The target is acylphosphatase from Brockia lithotrophica, a small enzyme that hydrolyzes acyl phosphates. The site takes in a glycine-rich loop leading into a helix, a neighboring strand and turn, and the C-terminal tail. The binder is a nanobody, and both chains are numbered sequentially rather than by an antibody scheme. All structures and binding outcomes here are computed, not measured.

Target sequence: MKRLFLRIVGRVQGVGYRAFVLREATRRGITGWVRNEPDGSVTAEVQGDDRSLSDLLLALKEGPPAARVDDLVIEERPVIPEEKSFRIAYR

Starting nanobody: QVQLVESGGGLVQAGGSLRLSCAASGFTFPIEYMRWYRQAPGKEREWVAAINWADGETYYADSVKGRFTISRDNAKNTVYLQMNSLKPEDTAVYYCNVQVEISLGLDASYWGQGTQVTVSA

This is the structural model for those sequences.
């Protein structure tokens, strides 16, 4: 069980990226959140087992068809006990 | 259908001021953000400022903090960029951007045609 903070840079807003992240994370049993940022980037926190997170990261680097992912920055975060779902967050 | 009408660009001496406007119309979905971007010749488009439409909170790139102010008129769906203490490196085409939320996590983005800002030494 590991938790990661992600910063996703590129053409990643206005292209269905957050809906894509929600779908891919939920399908893999990953908990956390994804959010649009004011500067056009997308941020997320994702928590799950190592294999599920690795598979998620591969999917997120590609993104949905309309997206262009230029960079995906990863930082480790403390695990949040008893987190049960993945949600879309808003500022 | 969606229209973004930008105005207020021009030529100004360094140290001067300009105010840009962008009026947005034709949306059927709620606005999430209105933003300003700029693109100098030979450079990639860069984000300048944003305003969250729900709560009015403002955000700025480091290069413009303290000099530029984004503001809005909700009744007119219009965003403004007050640019003070202008420098030659602020020379760019300035683009208005509006982002709307279609459904949970599904958004769309619209761009204006741009307005030229030229800052002479």
């Amino acid at each position: 069980m590991k938790r990661l903070f992600l910063r996703i840079v590129g053409r990643v807003q206005g292209v269905g990226y957050r809906a894509f992240v929600l779908r891919e994370a939920t399908r893999r049993g990953i908990t956390g959140w994804v959010r649009n940022e004011p500067d056009g980037s997308v941020t997320a926190e994702v928590q799950g087992d190592d294999r599920s997170l690795s598979d998620l990261l591969l999917a997120l680097k590609e993104g949905p068809p309309a997206a262009r992912v230029d960079d995906l920055v990863i930082e480790e975060r403390p695990v949040i006990p008893e987190e049960k779902s993945f949600r879309i967050a808003y500022r | 259908q969606v229209q973004l009408v930008e105005s207020g660009g021009g030529l100004v001496q360094a140290g001067g001021s300009l105010r840009l406007s962008c009026a947005a119309s034709g949306f059927t979905f709620p606005i999430e953000y209105m933003r300003w971007y700029r693109q100098a010749p030979g450079k990639e488009r860069e984000w300048v400022a944003a305003i969250n439409w729900a709560d009015g909170e403002t955000y700025y790139a480091d290069s413009v903090k303290g000099r530029f102010t984004i503001s809005r008129d909700n009744a007119k769906n219009t965003v403004y960029l007050q640019m003070n203490s202008l420098k030659p490196e602020d020379t760019a085409v300035y683009y208005c951007n509006v982002q709307v939320e279609i459904s949970l996590g599904l958004d769309a983005s619209y761009w204006g045609q741009g307005t030229q800002v030229t800052v002479s030494a």

In the starting model, the binder's Tyr33, Trp47, Ala50 and Tyr59 surround target Pro38. Binder Glu101 and Asp107 form salt bridges with target Arg18, while binder Glu32 and Asp107 hydrogen-bond to target Asn36. Each candidate is built on the current lead, initially this design, and compared with it.

The first candidate, Gln99→Tyr in CDR3, is expected to weaken binding sharply. The glutamine lies against target Gln13 and hydrogen-bonds to it. Tyrosine keeps the touch but bonds to target Asn36 instead. Meanwhile, binder Glu32 loses its bond to Asn36, and binder Arg35 and Trp47 lose theirs to the backbone of target Glu37 and Pro38, respectively. The ring probably crowds a closely fitted polar network.

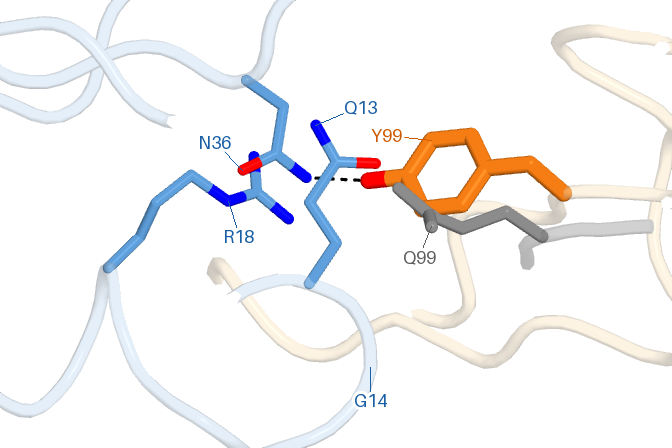
Gln99→Tyr near target Gln13, Gly14, Arg18 and Asn36, with the old side chain in gray, the new one in orange and target residues in blue. The close-ups each come from a single predicted structure, whose polar contacts are dashed; the text counts only contacts that most of the models share.

Next, Leu104→Tyr in CDR3 raises predicted binding. Leucine rests against target Ile88 and Tyr90. Tyrosine keeps those contacts, reaches target Leu22 and hydrogen-bonds to the Ile88 backbone. A ring with a polar tip plausibly suits this hydrophobic patch with its accessible backbone. This candidate becomes the current lead.

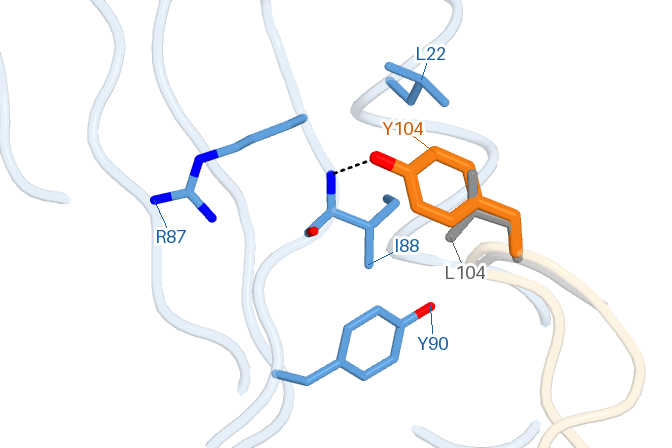
Leu104→Tyr beside target Leu22, Arg87, Ile88 and Tyr90.

The CDR2 variant Asp55→Gly is predicted to preserve affinity. The aspartate only grazes target Arg91, and glycine makes no lasting contact, so there seems to be little to lose. Binder Asp107 also gives up its close fit against target Gly14 and its bonds to the Val15 and Gly16 backbone, at no evident cost. The lead is unchanged.

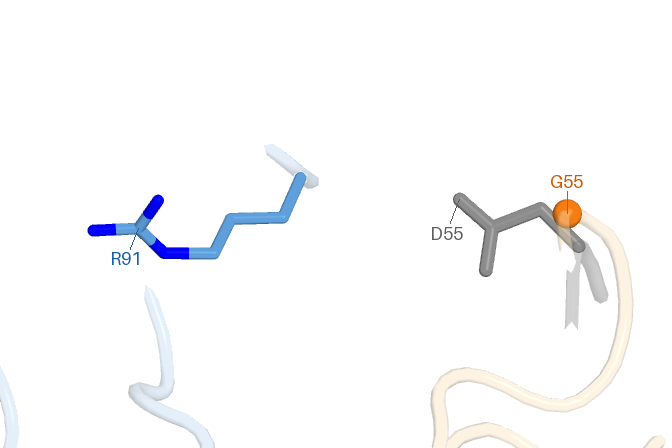
Asp55→Gly with target Arg91.

When Gly56→Asp is introduced into the lead's CDR2, modelled binding declines. Neither residue has a stable contact with the target. Elsewhere, binder Glu32 loses target Asn36, and binder Asp107 loses the backbone of target Val15 and Gly16. The effect may be indirect, though the contacts don't show how it arises. The edit is set aside.

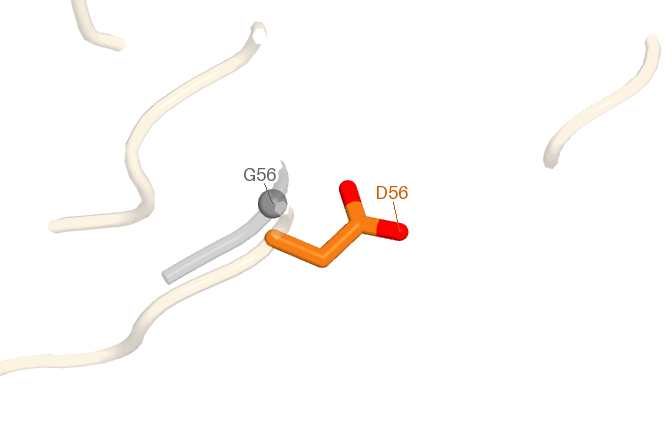
Gly56→Asp, with no target residue close enough to draw.

Judged against the current lead, the Asp107→Trp variant's predicted hold is far looser. This CDR3 aspartate nestles against target Gly14, hydrogen-bonds to the backbone of Gly14, Val15 and Gly16, pairs with Arg18 and bonds to Asn36. Backbone amides next to an arginine make a natural cradle for an anion. Tryptophan is bulky and uncharged, which likely explains why the variant cannot be placed reliably on the target.

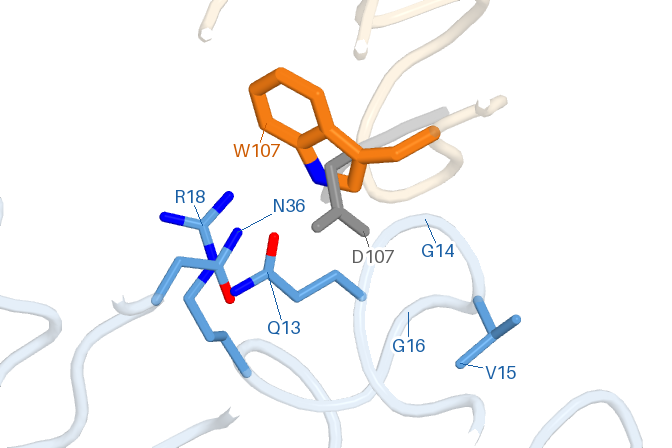
Asp107→Trp at target Gln13 through Gly16, Arg18 and Asn36.

With Tyr33→Phe in CDR1, the binder is predicted to bind about as avidly as before. Both rings lie against target Glu37 and Pro38, suggesting that the hydroxyl is dispensable. Binder Asn52 gains a bond to the backbone of target Arg91, while binder Gln99 lets go of target Gln13 and binder Asp107 of target Gly16. The lead keeps its tyrosine.

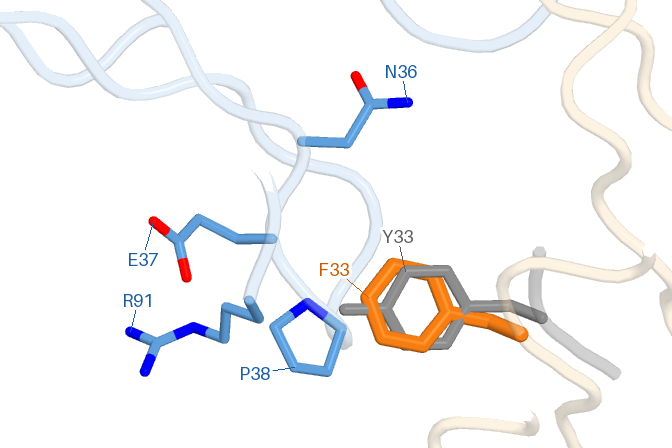
Tyr33→Phe near target Asn36, Glu37, Pro38 and Arg91.

Asp107→Arg is expected to weaken binding severely, and the model finds no dependable binding arrangement. Arginine is rich in hydrogen-bond donors, but the aspartate it replaces serves as an acceptor for the target's loop. A long cation beside target Arg18 is presumably wrong in both size and charge for that pocket.

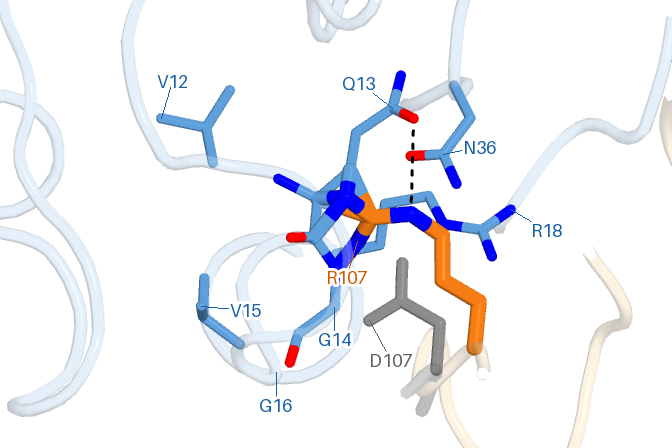
Asp107→Arg beside target Val12 through Gly16, Arg18 and Asn36.

In the next candidate, Tyr104→Pro keeps predicted binding roughly steady. Proline only brushes target Ile88 and Tyr90, giving up the tyrosine's reach to Leu22 and its bond to the Ile88 backbone. Those contacts therefore look optional, despite the earlier gain. Proline might compensate by stiffening CDR3, but the contacts alone don't explain the tie. Tyr104 stays.

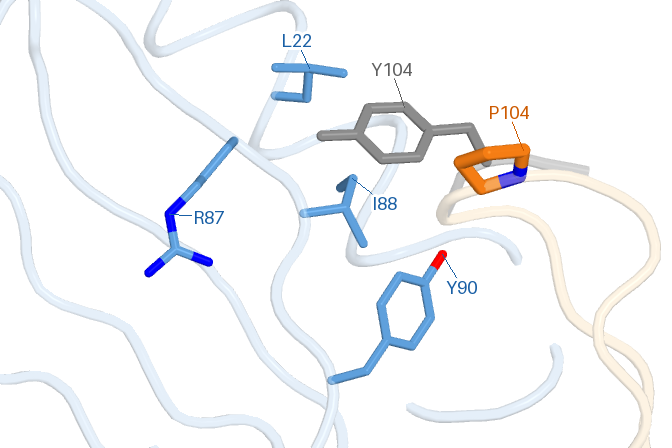
Tyr104→Pro beside target Leu22, Arg87, Ile88 and Tyr90.

Variant Gln99→His is predicted to lower affinity. Like tyrosine at this position, histidine still touches target Gln13 but switches its hydrogen bond to target Asn36, and binder Glu32 again loses Asn36. Both rings may be displacing a useful partner, with the smaller ring doing less damage. Glutamine is retained.

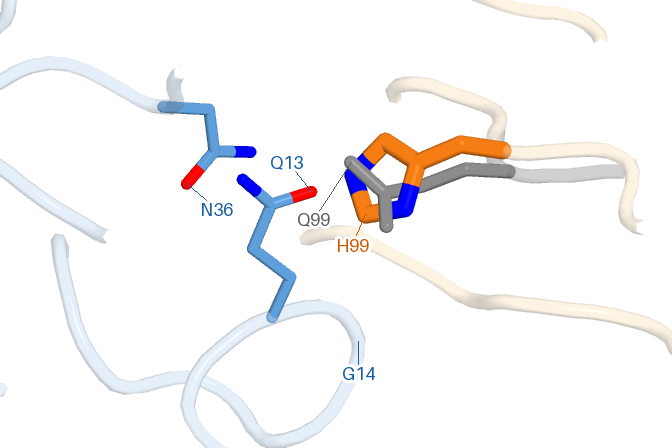
Gln99→His among target Gln13, Gly14 and Asn36.

When Gly105→Asn goes into the lead's CDR3, computed binding drops steeply. The glycine works through its main chain, hydrogen-bonding to the backbone of target Ala19 and to target Tyr90. With asparagine, no trustworthy complex emerges. Such a close approach probably leaves no room for a side chain, or needs a backbone shape that glycine adopts most easily.

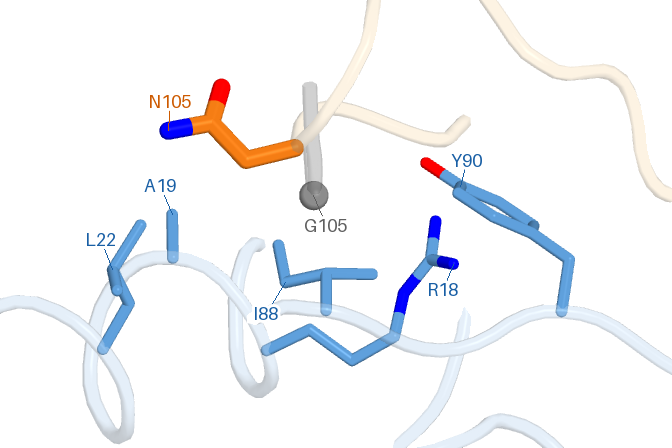
Gly105→Asn near target Arg18, Ala19, Leu22, Ile88 and Tyr90.

Against the current lead, the CDR3 variant Ala108→Val has a looser predicted grip. Either residue just skims target Gly14. Binder Leu106 gains contact with target Ala19, but Asp107 loses its fit against target Gly14 and its bonds to the Val15 and Gly16 backbone. The branched side chain may nudge the loop, although Asp55→Gly shed the same contacts harmlessly, so they cannot be the whole explanation. Alanine stays.

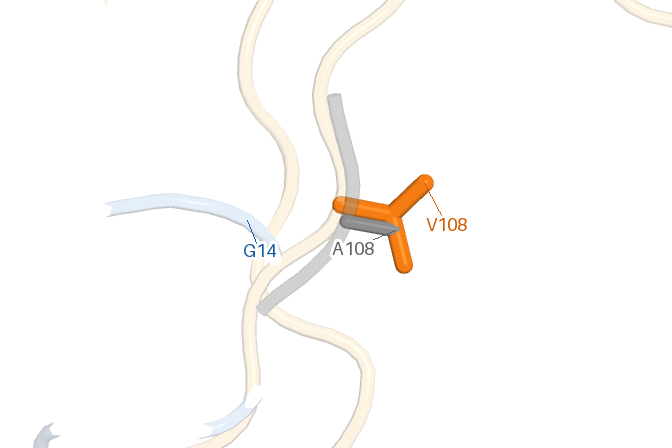
Ala108→Val next to target Gly14.

With Glu32→Asn, Asp55→Glu and Asp107→Asn together, the binder is expected to bind far less avidly. The variant has no convincing placement on the target. In the lead, binder Glu32 bonds to target Asn36, Asp55 grazes target Arg91, and Asp107 fills the loop pocket. Asparagine at 107 keeps the size but cannot form the salt bridge with target Arg18. That makes it a plausible culprit, but the edits are not separated here.

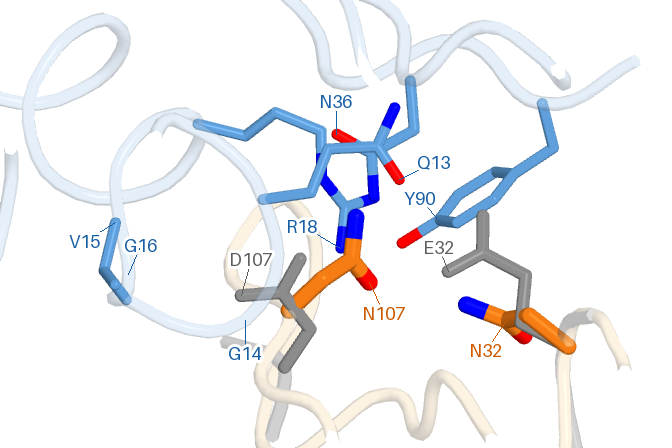
Asp107→Asn and Glu32→Asn, laid onto the earlier design's pose, near target Gln13 through Gly16, Arg18, Asn36 and Tyr90.

The combination of Asn52→Leu, Gly56→Asp and Gln99→Asn is expected to improve binding. In CDR2, Leu52 settles against target Arg91, which the asparagine hardly reached, perhaps using the arginine's aliphatic stem. Asp56 still has no stable target contact. The shorter Asn99 gives up the bond to target Gln13 and sits lightly by Gln13, Gly14 and Asn36. Binder Tyr33 gains a bond to the target's Asn36 backbone, while binder Asp107 loses its bond to target Gly16.

No single edit can take the credit, and Gly56→Asp, unfavorable alone, may simply be a passenger. All three are carried into the new lead.

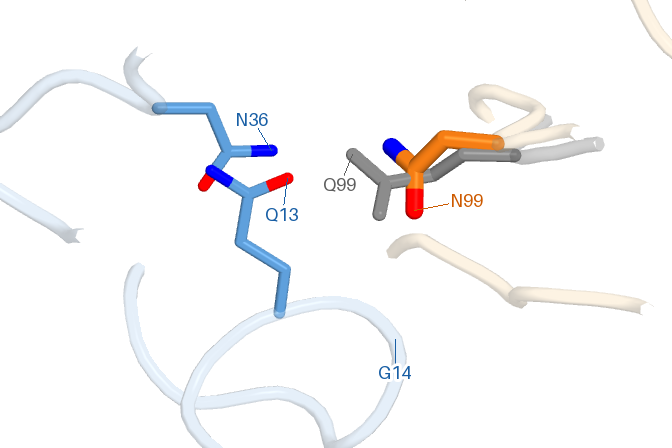
Gln99→Asn among target Gln13, Gly14 and Asn36.

On this background, Phe29→Tyr in CDR1 raises predicted binding. Neither ring makes lasting contact with the target. However, binder Asn99 gains a bond to the backbone of target Gly14 and binder Asp107 regains target Gly16, while binder Tyr33 loses its bond to target Asn36. The added hydroxyl may subtly reposition the binder's loops, but that is only an inference. This candidate becomes the current lead.

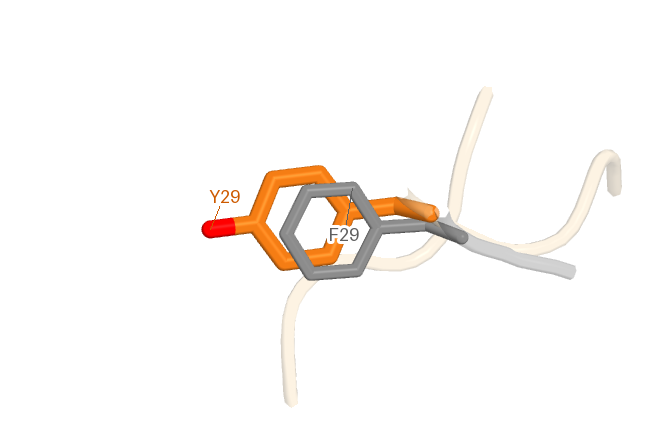
Phe29→Tyr, with no target residue near enough to be shown.

The variant combining Tyr33→Ile, Tyr104→Lys and Ser109→Asp is predicted to lower affinity. Ile33 keeps the ring's contact with target Pro38 but not with Glu37. Lys104 lies against target Ile88 and Tyr90, which Tyr104 only brushes in this lead. In CDR3, Asp109 presses against target Gly14, where serine only skimmed Gln13 and Gly14. Binder Glu32 and Asn99 lose their bonds to target Asn36 and Gly14, respectively. These losses may outweigh the closer packing, but blame cannot be assigned to one edit. None is kept.

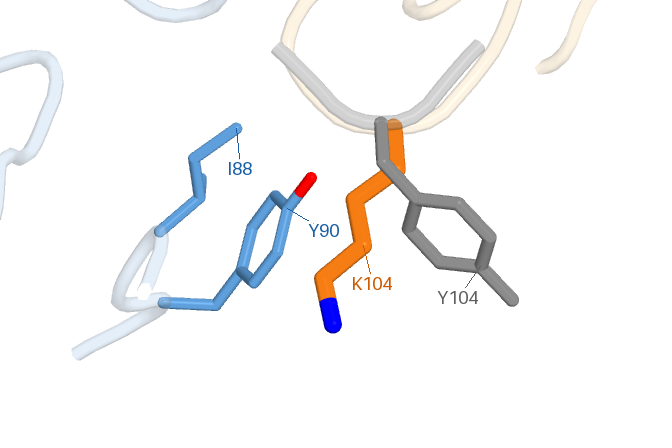
Tyr104→Lys beside target Ile88 and Tyr90.

When Ala50→Val is introduced into the lead's CDR2, modelled binding falls sharply. Both residues touch target Pro38, but with valine, binder Tyr33 loses target Glu37 and Pro38. Binder Glu32 trades target Asn36 for a salt bridge with Arg18, and binder Glu57 and Tyr59 gain a salt bridge and a hydrogen bond, respectively, with target Arg91. The extra bulk likely pushes Pro38 out of a snug seat, which the new polar contacts do not make up for.

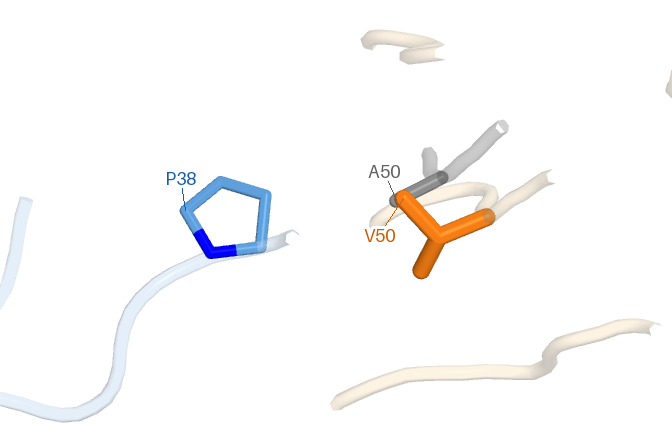
Ala50→Val against target Pro38.

The best design overall is the lead carrying Phe29→Tyr, Asn52→Leu, Gly56→Asp, Gln99→Asn and Leu104→Tyr. It is predicted to bind far better than the starting nanobody, and its interface is modelled with confidence.

Final sequence: QVQLVESGGGLVQAGGSLRLSCAASGFTYPIEYMRWYRQAPGKEREWVAAILWADDETYYADSVKGRFTISRDNAKNTVYLQMNSLKPEDTAVYYCNVNVEISYGLDASYWGQGTQVTVSA

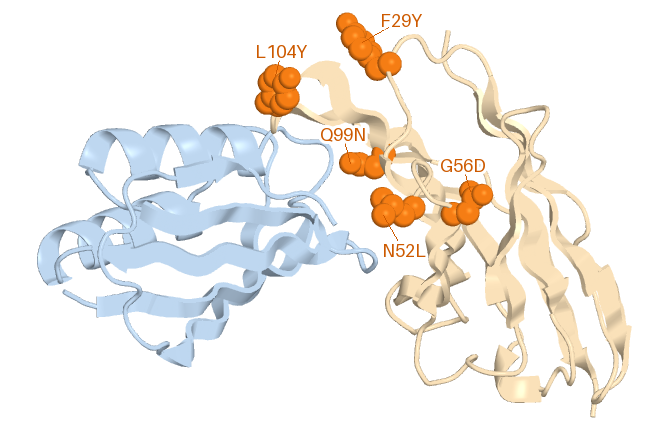
The final complex, with the target in pale blue, the binder in pale orange and side chains that differ from the start as orange spheres.

For this target, the predictions favor a compact carboxylate at binder position 107, facing the target's Gly14 to Gly16 backbone, Arg18 and Asn36. Binder Glu101 gives Arg18 another acidic partner, and glycine at 105 lets the backbone meet target Ala19. Around target Pro38, they favor a small Ala50 framed by Trp47, Tyr59 and an aromatic ring at 33, with binder Arg35 bonding to the target's backbone. Position 99 does best with an amide side chain, and the bond from binder Glu32 to target Asn36 looks worth protecting, since predicted binding falls in each candidate seen to lose it.

Position 104 is more forgiving, with tyrosine and proline about level. Tyr29 appears to help indirectly, while Leu52 against target Arg91 is supported only as part of a combination. The predictions argue against bulk or positive charge at 107, rings at 99, and larger side chains at 50, 105 and 108.